Q: The target is profilin: MNQIQSLLNDCLIKTKHVEHAAIIKLKDETVWASTLGFNLQPQHALLLSSAFFKNLLHVRREGLYFKEKHYKCVRADECSIYLKNEDRGLIAVKTDSYILVATYSEGMYPSVCVEAVEKLVYLRKPA

The starting minibinder is: SNPFAGYSKGEKEAELAELYRMLEGTQKFYAGFLRIYQDKLRKGEASPEDREDFQLFLRAIMKAIQRIEHEIRLVKQ

Modelled complex:
Amino acid sequence: MNQIQSLLNDCLIKTKHVEHAAIIKLKDETVWASTLGFNLQPQHALLLSSAFFKNLLHVRREGLYFKEKHYKCVRADECSIYLKNEDRGLIAVKTDSYILVATYSEGMYPSVCVEAVEKLVYLRKPA
Amino acid sequence: SNPFAGYSKGEKEAELAELYRMLEGTQKFYAGFLRIYQDKLRKGEASPEDREDFQLFLRAIMKAIQRIEHEIRLVKQ
Repeated sequence: MNQIQSLLNDCLIKTKHVEHAAIIKLKDETVWASTLGFNLQPQHALLLSSAFFKNLLHVRREGLYFKEKHYKCVRADECSIYLKNEDRGLIAVKTDSYILVATYSEGMYPSVCVEAVEKLVYLRKPA
Repeated sequence: SNPFAGYSKGEKEAELAELYRMLEGTQKFYAGFLRIYQDKLRKGEASPEDREDFQLFLRAIMKAIQRIEHEIRLVKQ
């Protein structure tokens, strides 16, 4: 999916506050597209999908082990999960059909990363 | 109930600027995916699974566009 990877680069990586990004299909929990270097594997896609559908309370309480790091949960609900490990973080947003995943690393601003993701997939307005 | 009813004129102007910025970004994302899908269809490279996946994704993005447009209407009330 070279074209979808290029679109993710243009929309997210180019902001300079998103390190990696990917799209996970909910219907079969597979990675549809991933930016270079993210190396997202099927078990990672399953873990993120399960975090939303099966393990949300656990993620809120205990955080999530993802790609060999323990991330603390900053926020988690049915549509978004924000995770942090020191100066690194992961944002996952879920629509009816897909999860859009983005990460940031040291020197990147979490708020800019979150804005970039939310601009692409506008979530339901908070109450 | 309009969540923006208590906003000042300046707050409404700031919110509209943000919503239009978000709309532009979401529209570009939609257009990018649509272009990829149309290219695959033209080349005969869109399997039945590809068509289903693109249609579901495009539908999800269109719902996001519709939500932003709705909020813009609410701010303008």

A: All structures and binding outcomes here are computed predictions, not measurements.

Q: Does the binder swap I68→V send binding up, down or nowhere?

A: Up, by prediction, so this design becomes the parent. Both side chains rest against the target's Y122 from helix 2, and the contacts don't explain why the smaller one does better.

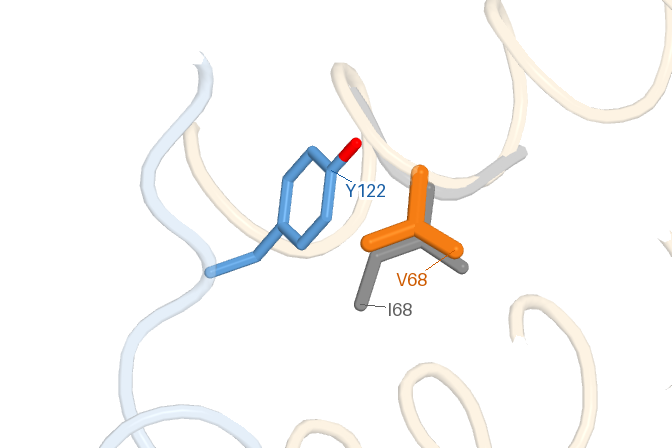
I68→V beside target Y122, with the old side chain gray, the new one orange and target residues blue. Here and below, any dashes link polar atoms that lie close in one sampled model; a bond that most other predictions lack is treated as absent in the text.

Q: Does D53→E/A60→R strengthen or weaken the complex?

A: It is predicted to weaken it greatly. On helix 2, R60 gains a salt bridge to target D96, but K63 loses its own. The longer E53 gives up target K27 and sits near the like-charged D28. Either swap could be responsible.

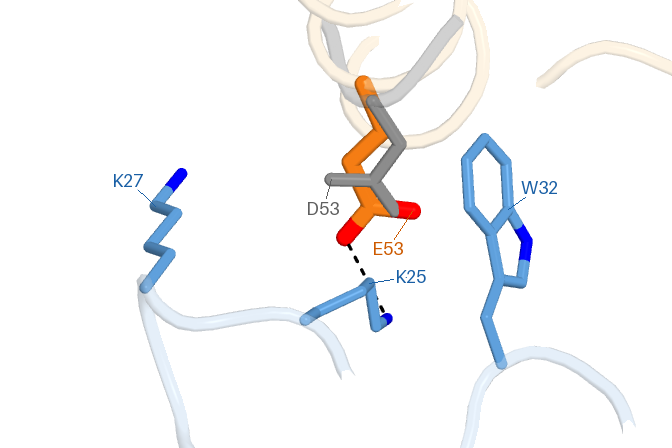
D53→E with target K25, K27 and W32.

Q: If F54→W were made, would it lose grip?

A: Yes, its modelled grip loosens sharply. This helix 2 position still touches target I4 and W32, but binder F29 and F33 each lose a contact, and E49 loses its salt bridge to target K25. The larger ring may unsettle the surrounding packing.

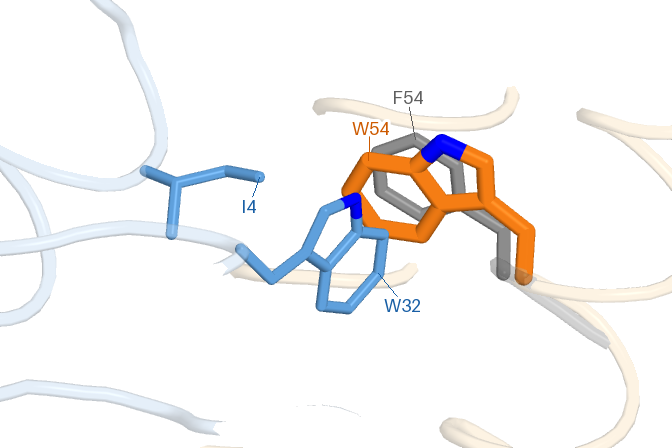
F54→W with target I4 and W32.

Q: Would F57→W tighten or loosen the grip?

A: Loosen it, in the prediction. Either ring reaches from helix 2 to target I23, W32 and Y98, but with tryptophan, binder D53 no longer pairs with target K27. Extra bulk may shift the helix.

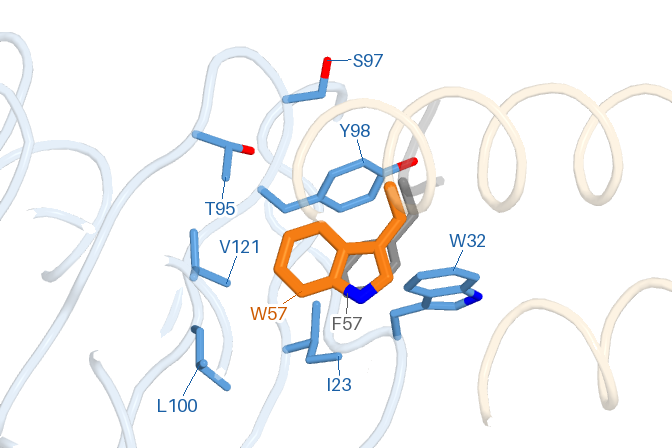
F57→W among target residues including I23, W32 and Y98.

Q: Up, down or flat: how does T26→S affect binding?

A: Predicted binding is flat. Serine preserves the hydrogen bonds from helix 1 to the backbone of target K119, so threonine's methyl group seems dispensable. The parent keeps T26.

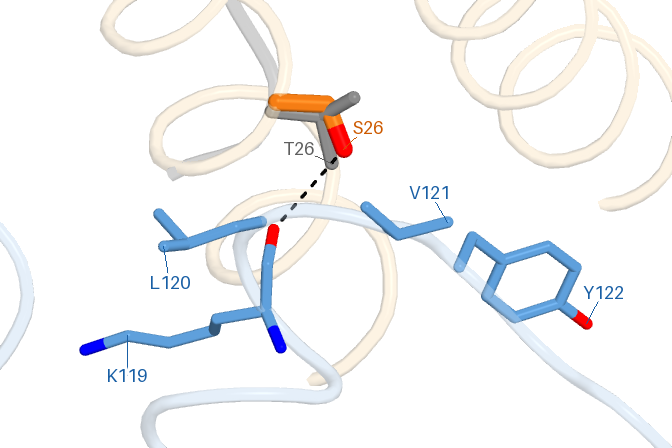
T26→S alongside target K119 to Y122.

Q: Is the complex stronger or weaker with L56→T?

A: Neither, as modelled. Both residues only graze target S97 from helix 2, which may explain the tolerance, although binder E52 and A64 lose contacts.

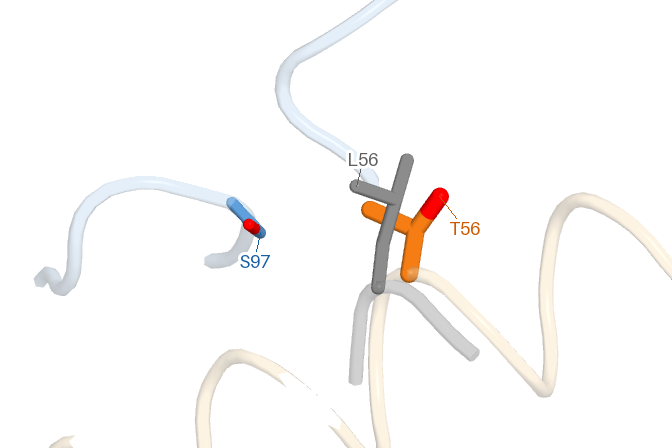
L56→T next to target S97.

Q: Would G25→I/A60→G cost the binder any grip?

A: No, the expected grip is about the same. On helix 1, I25 settles against target K119 and L120, while G60 nearly loses touch with target Y98. Gains and losses may cancel, and neither swap is kept.

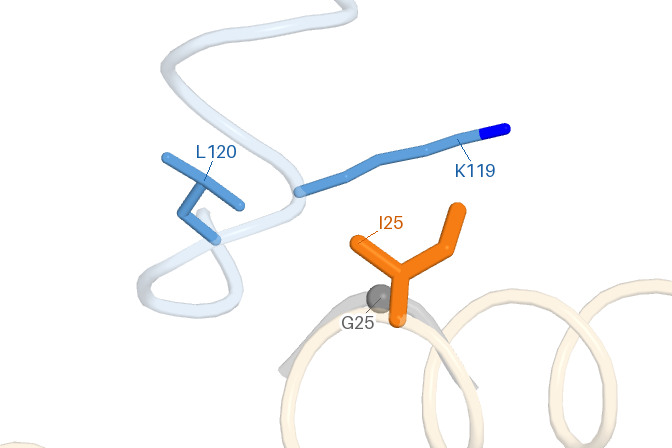
G25→I with target K119 and L120.

Q: Would the hold be tighter or looser with F54→L?

A: Looser, by prediction. Leucine still meets target W32 but no longer reaches I4. Since tryptophan also does worse, phenylalanine seems to have the size and shape to span both without disturbing its neighbours.

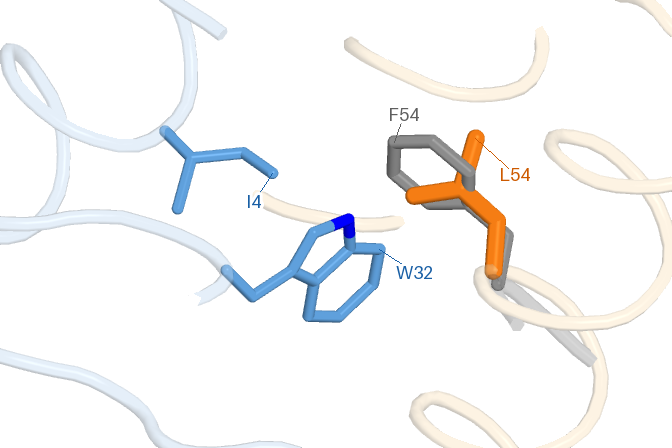
F54→L with target I4 and W32.

Q: Is binding up, down or flat with F29→M?

A: Far down, as computed. F29 on helix 1 bridges target L7 and L120, whereas methionine keeps only L120, and binder I36 also parts from L7. A flexible chain probably cannot replace the broad, rigid ring between these leucines.

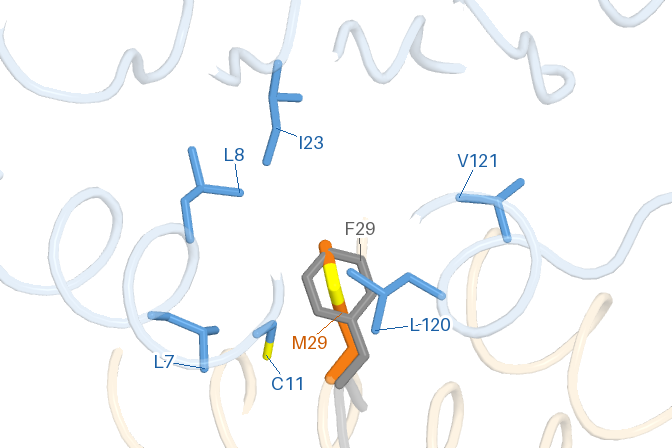
F29→M among target residues including L7 and L120.

Q: Does P3→V strengthen or weaken the complex?

A: It is predicted to do neither. This binder position lies in a loop, and neither residue makes a lasting contact with profilin.

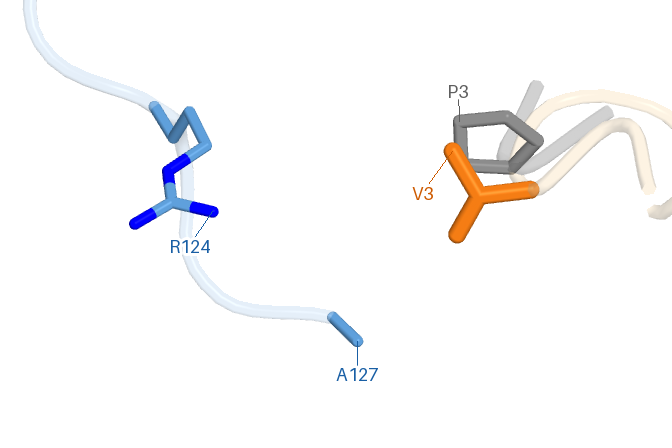
P3→V with target R124 and A127.

Q: Would a P3→K design lose grip?

A: No, its modelled grip stays about level. The lysine comes near the like-charged target R124, but a loop may have enough freedom to accommodate that. P3 stays.

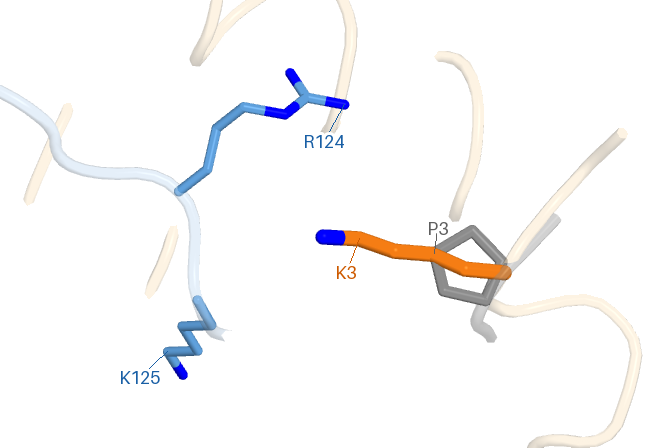
P3→K with target R124 and K125.

Q: Would F33→W/F54→I tighten or loosen the grip?

A: It is expected to loosen it greatly. W33 on helix 1 retains target I4, L7, I23 and W32, but I54 loses I4, and binder E49 and E52 lose salt bridges. That echoes leucine at 54, though the two swaps' effects can't be separated.

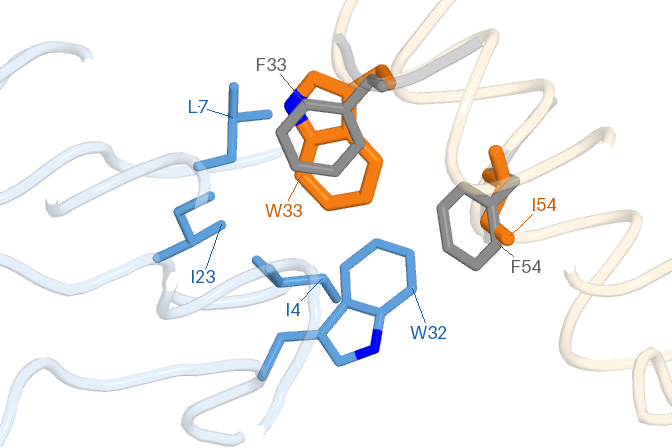
F33→W/F54→I with target I4, L7, I23 and W32.

Q: Does E71→N move binding up, down or not at all?

A: Up, in the prediction, and N71 joins V68 in the parent. Near the end of helix 2, asparagine keeps the hydrogen bond to target Y122 while giving up packing against it. A shorter, neutral partner may suit that tyrosine, but the contacts don't establish why.

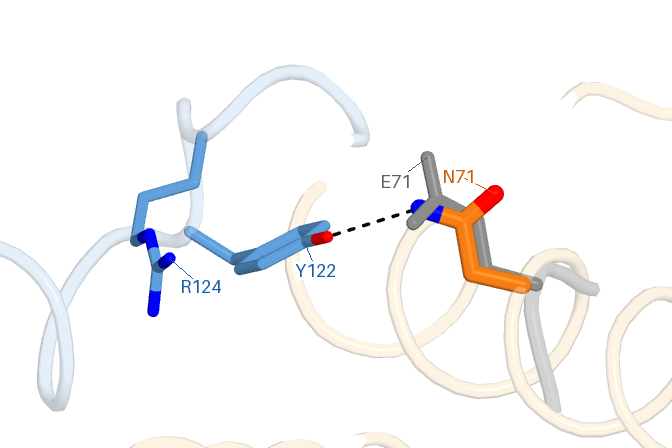
E71→N with target Y122 and R124.

Q: Does E49→V/K63→G make the complex stronger or weaker?

A: Weaker, as modelled. Helix 2 loses the salt bridges from E49 to target K27 and from K63 to target D96. Glycine can also destabilize a helix, but neither swap is tested alone.

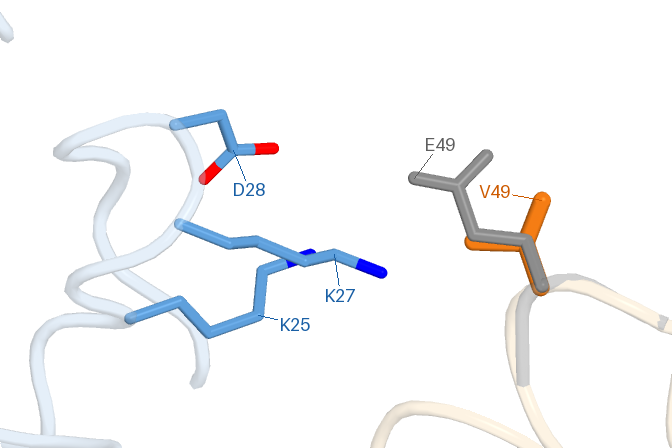
E49→V with target K25, K27 and D28.

Q: If F33→V/D53→Q were made, would its grip slip?

A: No, the predicted grip is about unchanged. V33 gives up most of the ring's packing, and neutral Q53 loses the salt bridges to target K25 and K27. New contacts, from binder E15 to target R124 and binder R67 to target K125, may compensate. The parent stays as it is.

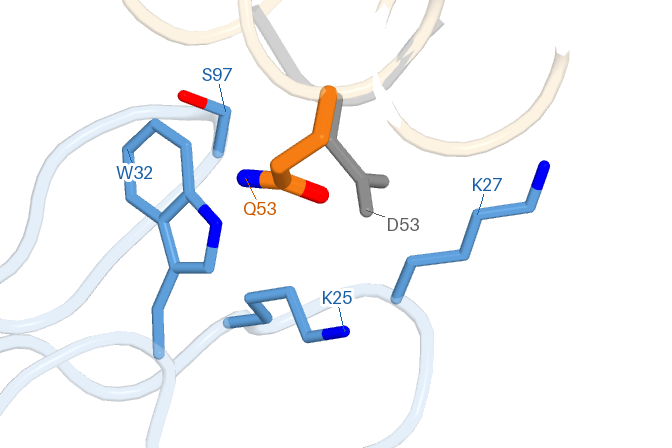
D53→Q with target K25, K27, W32 and S97.

Q: Would T26→A tighten or loosen the hold?

A: Loosen it, by prediction. The backbone-to-backbone hydrogen bond with target K119 survives, but the side chain's bond to K119 and its packing against L120 go. Since serine is tolerated, the hydroxyl is probably what matters.

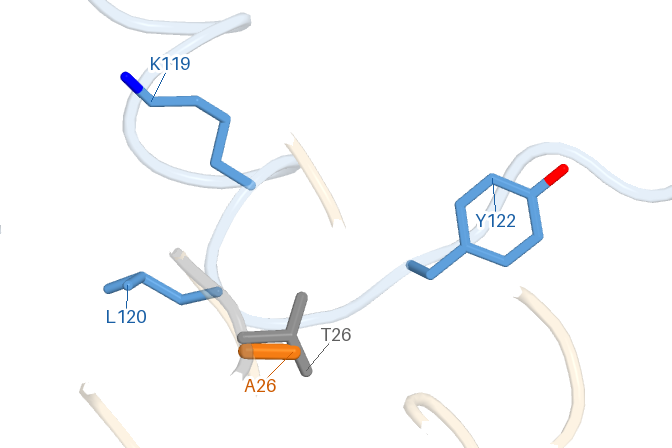
T26→A with target K119, L120 and Y122.

Q: Up, down or flat for E18→Y/A60→D?

A: Computed binding goes up, and both swaps enter the parent. On helix 1, Y18 trades a salt bridge with target R124 for packing against it and a hydrogen bond to E118. D60 hydrogen-bonds to target T95 and the S97 backbone, despite the nearby negative D96. Either swap, or both, may supply the gain.

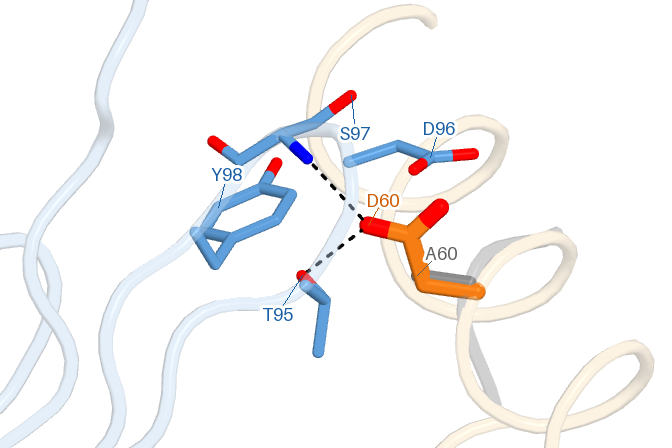
A60→D with target T95, D96, S97 and Y98.

Q: Does R67→G strengthen or weaken the complex?

A: Neither, as predicted, and R67 stays. Helix 2 loses a hydrogen bond to the backbone of target Y122 and packing against Y122, L123 and K125. The contacts don't explain why this costs so little.

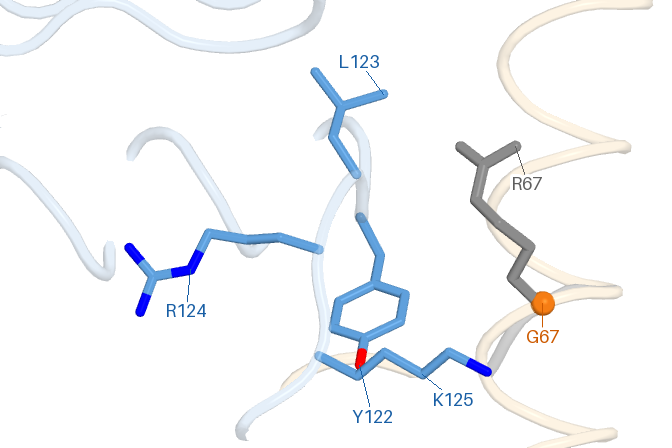
R67→G alongside target Y122 to K125.

Q: Would the binder lose grip with D60→H?

A: Yes, its modelled grip loosens. Histidine lies against target T95, S97 and Y98 and hydrogen-bonds to S97, but the bond to T95 goes, as do the salt bridges of binder E52 and K63. The compact aspartate may fit this target loop better.

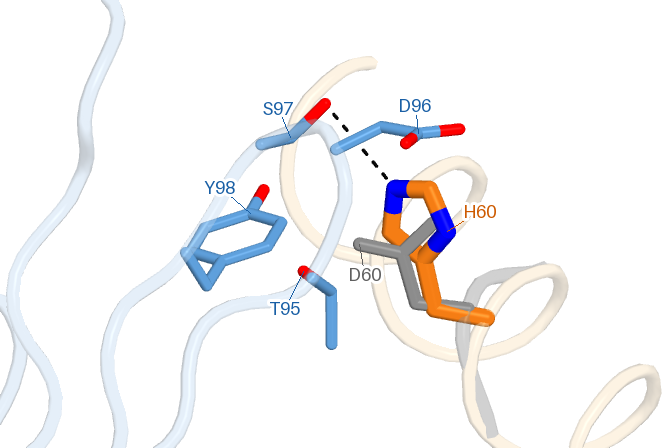
D60→H with target T95, D96, S97 and Y98.

Q: Which design comes out best overall?

A: The one carrying E18→Y/A60→D/I68→V/E71→N, which is predicted to bind far better than the start and has a confidently modelled interface: SNPFAGYSKGEKEAELAYLYRMLEGTQKFYAGFLRIYQDKLRKGEASPEDREDFQLFLRDIMKAIQRVEHNIRLVKQ

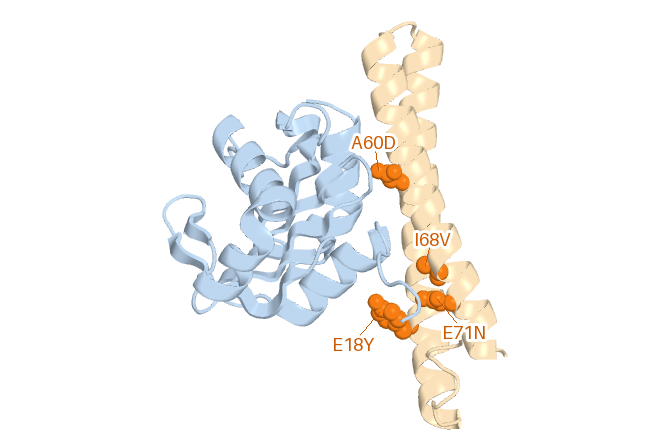
The whole final complex, with profilin pale blue, the binder pale orange and side chains that differ from the start as orange spheres.

Q: What does this target want from a binder?

A: The predictions favor phenylalanines at binder positions 29, 54 and 57, covering the hydrophobic surface formed by target I4, L7, I23, W32, Y98 and L120. Binder F33 shares that surface, though valine is tolerated there alongside D53→Q.

Around this core, they favor a hydroxyl at 26 for the backbone of target K119, and a compact valine at 68 and neutral asparagine at 71 against target Y122. Tyrosine at 18 and aspartate at 60 are favored as a pair, as is keeping binder E49 and K63 opposite the target's lysines and D96.

They argue against tryptophan at 54 or 57, non-aromatic replacements at 29 or 54, alanine at 26, histidine at 60 and the D53→E/A60→R combination. Positions 3, 56 and 67 appear more forgiving.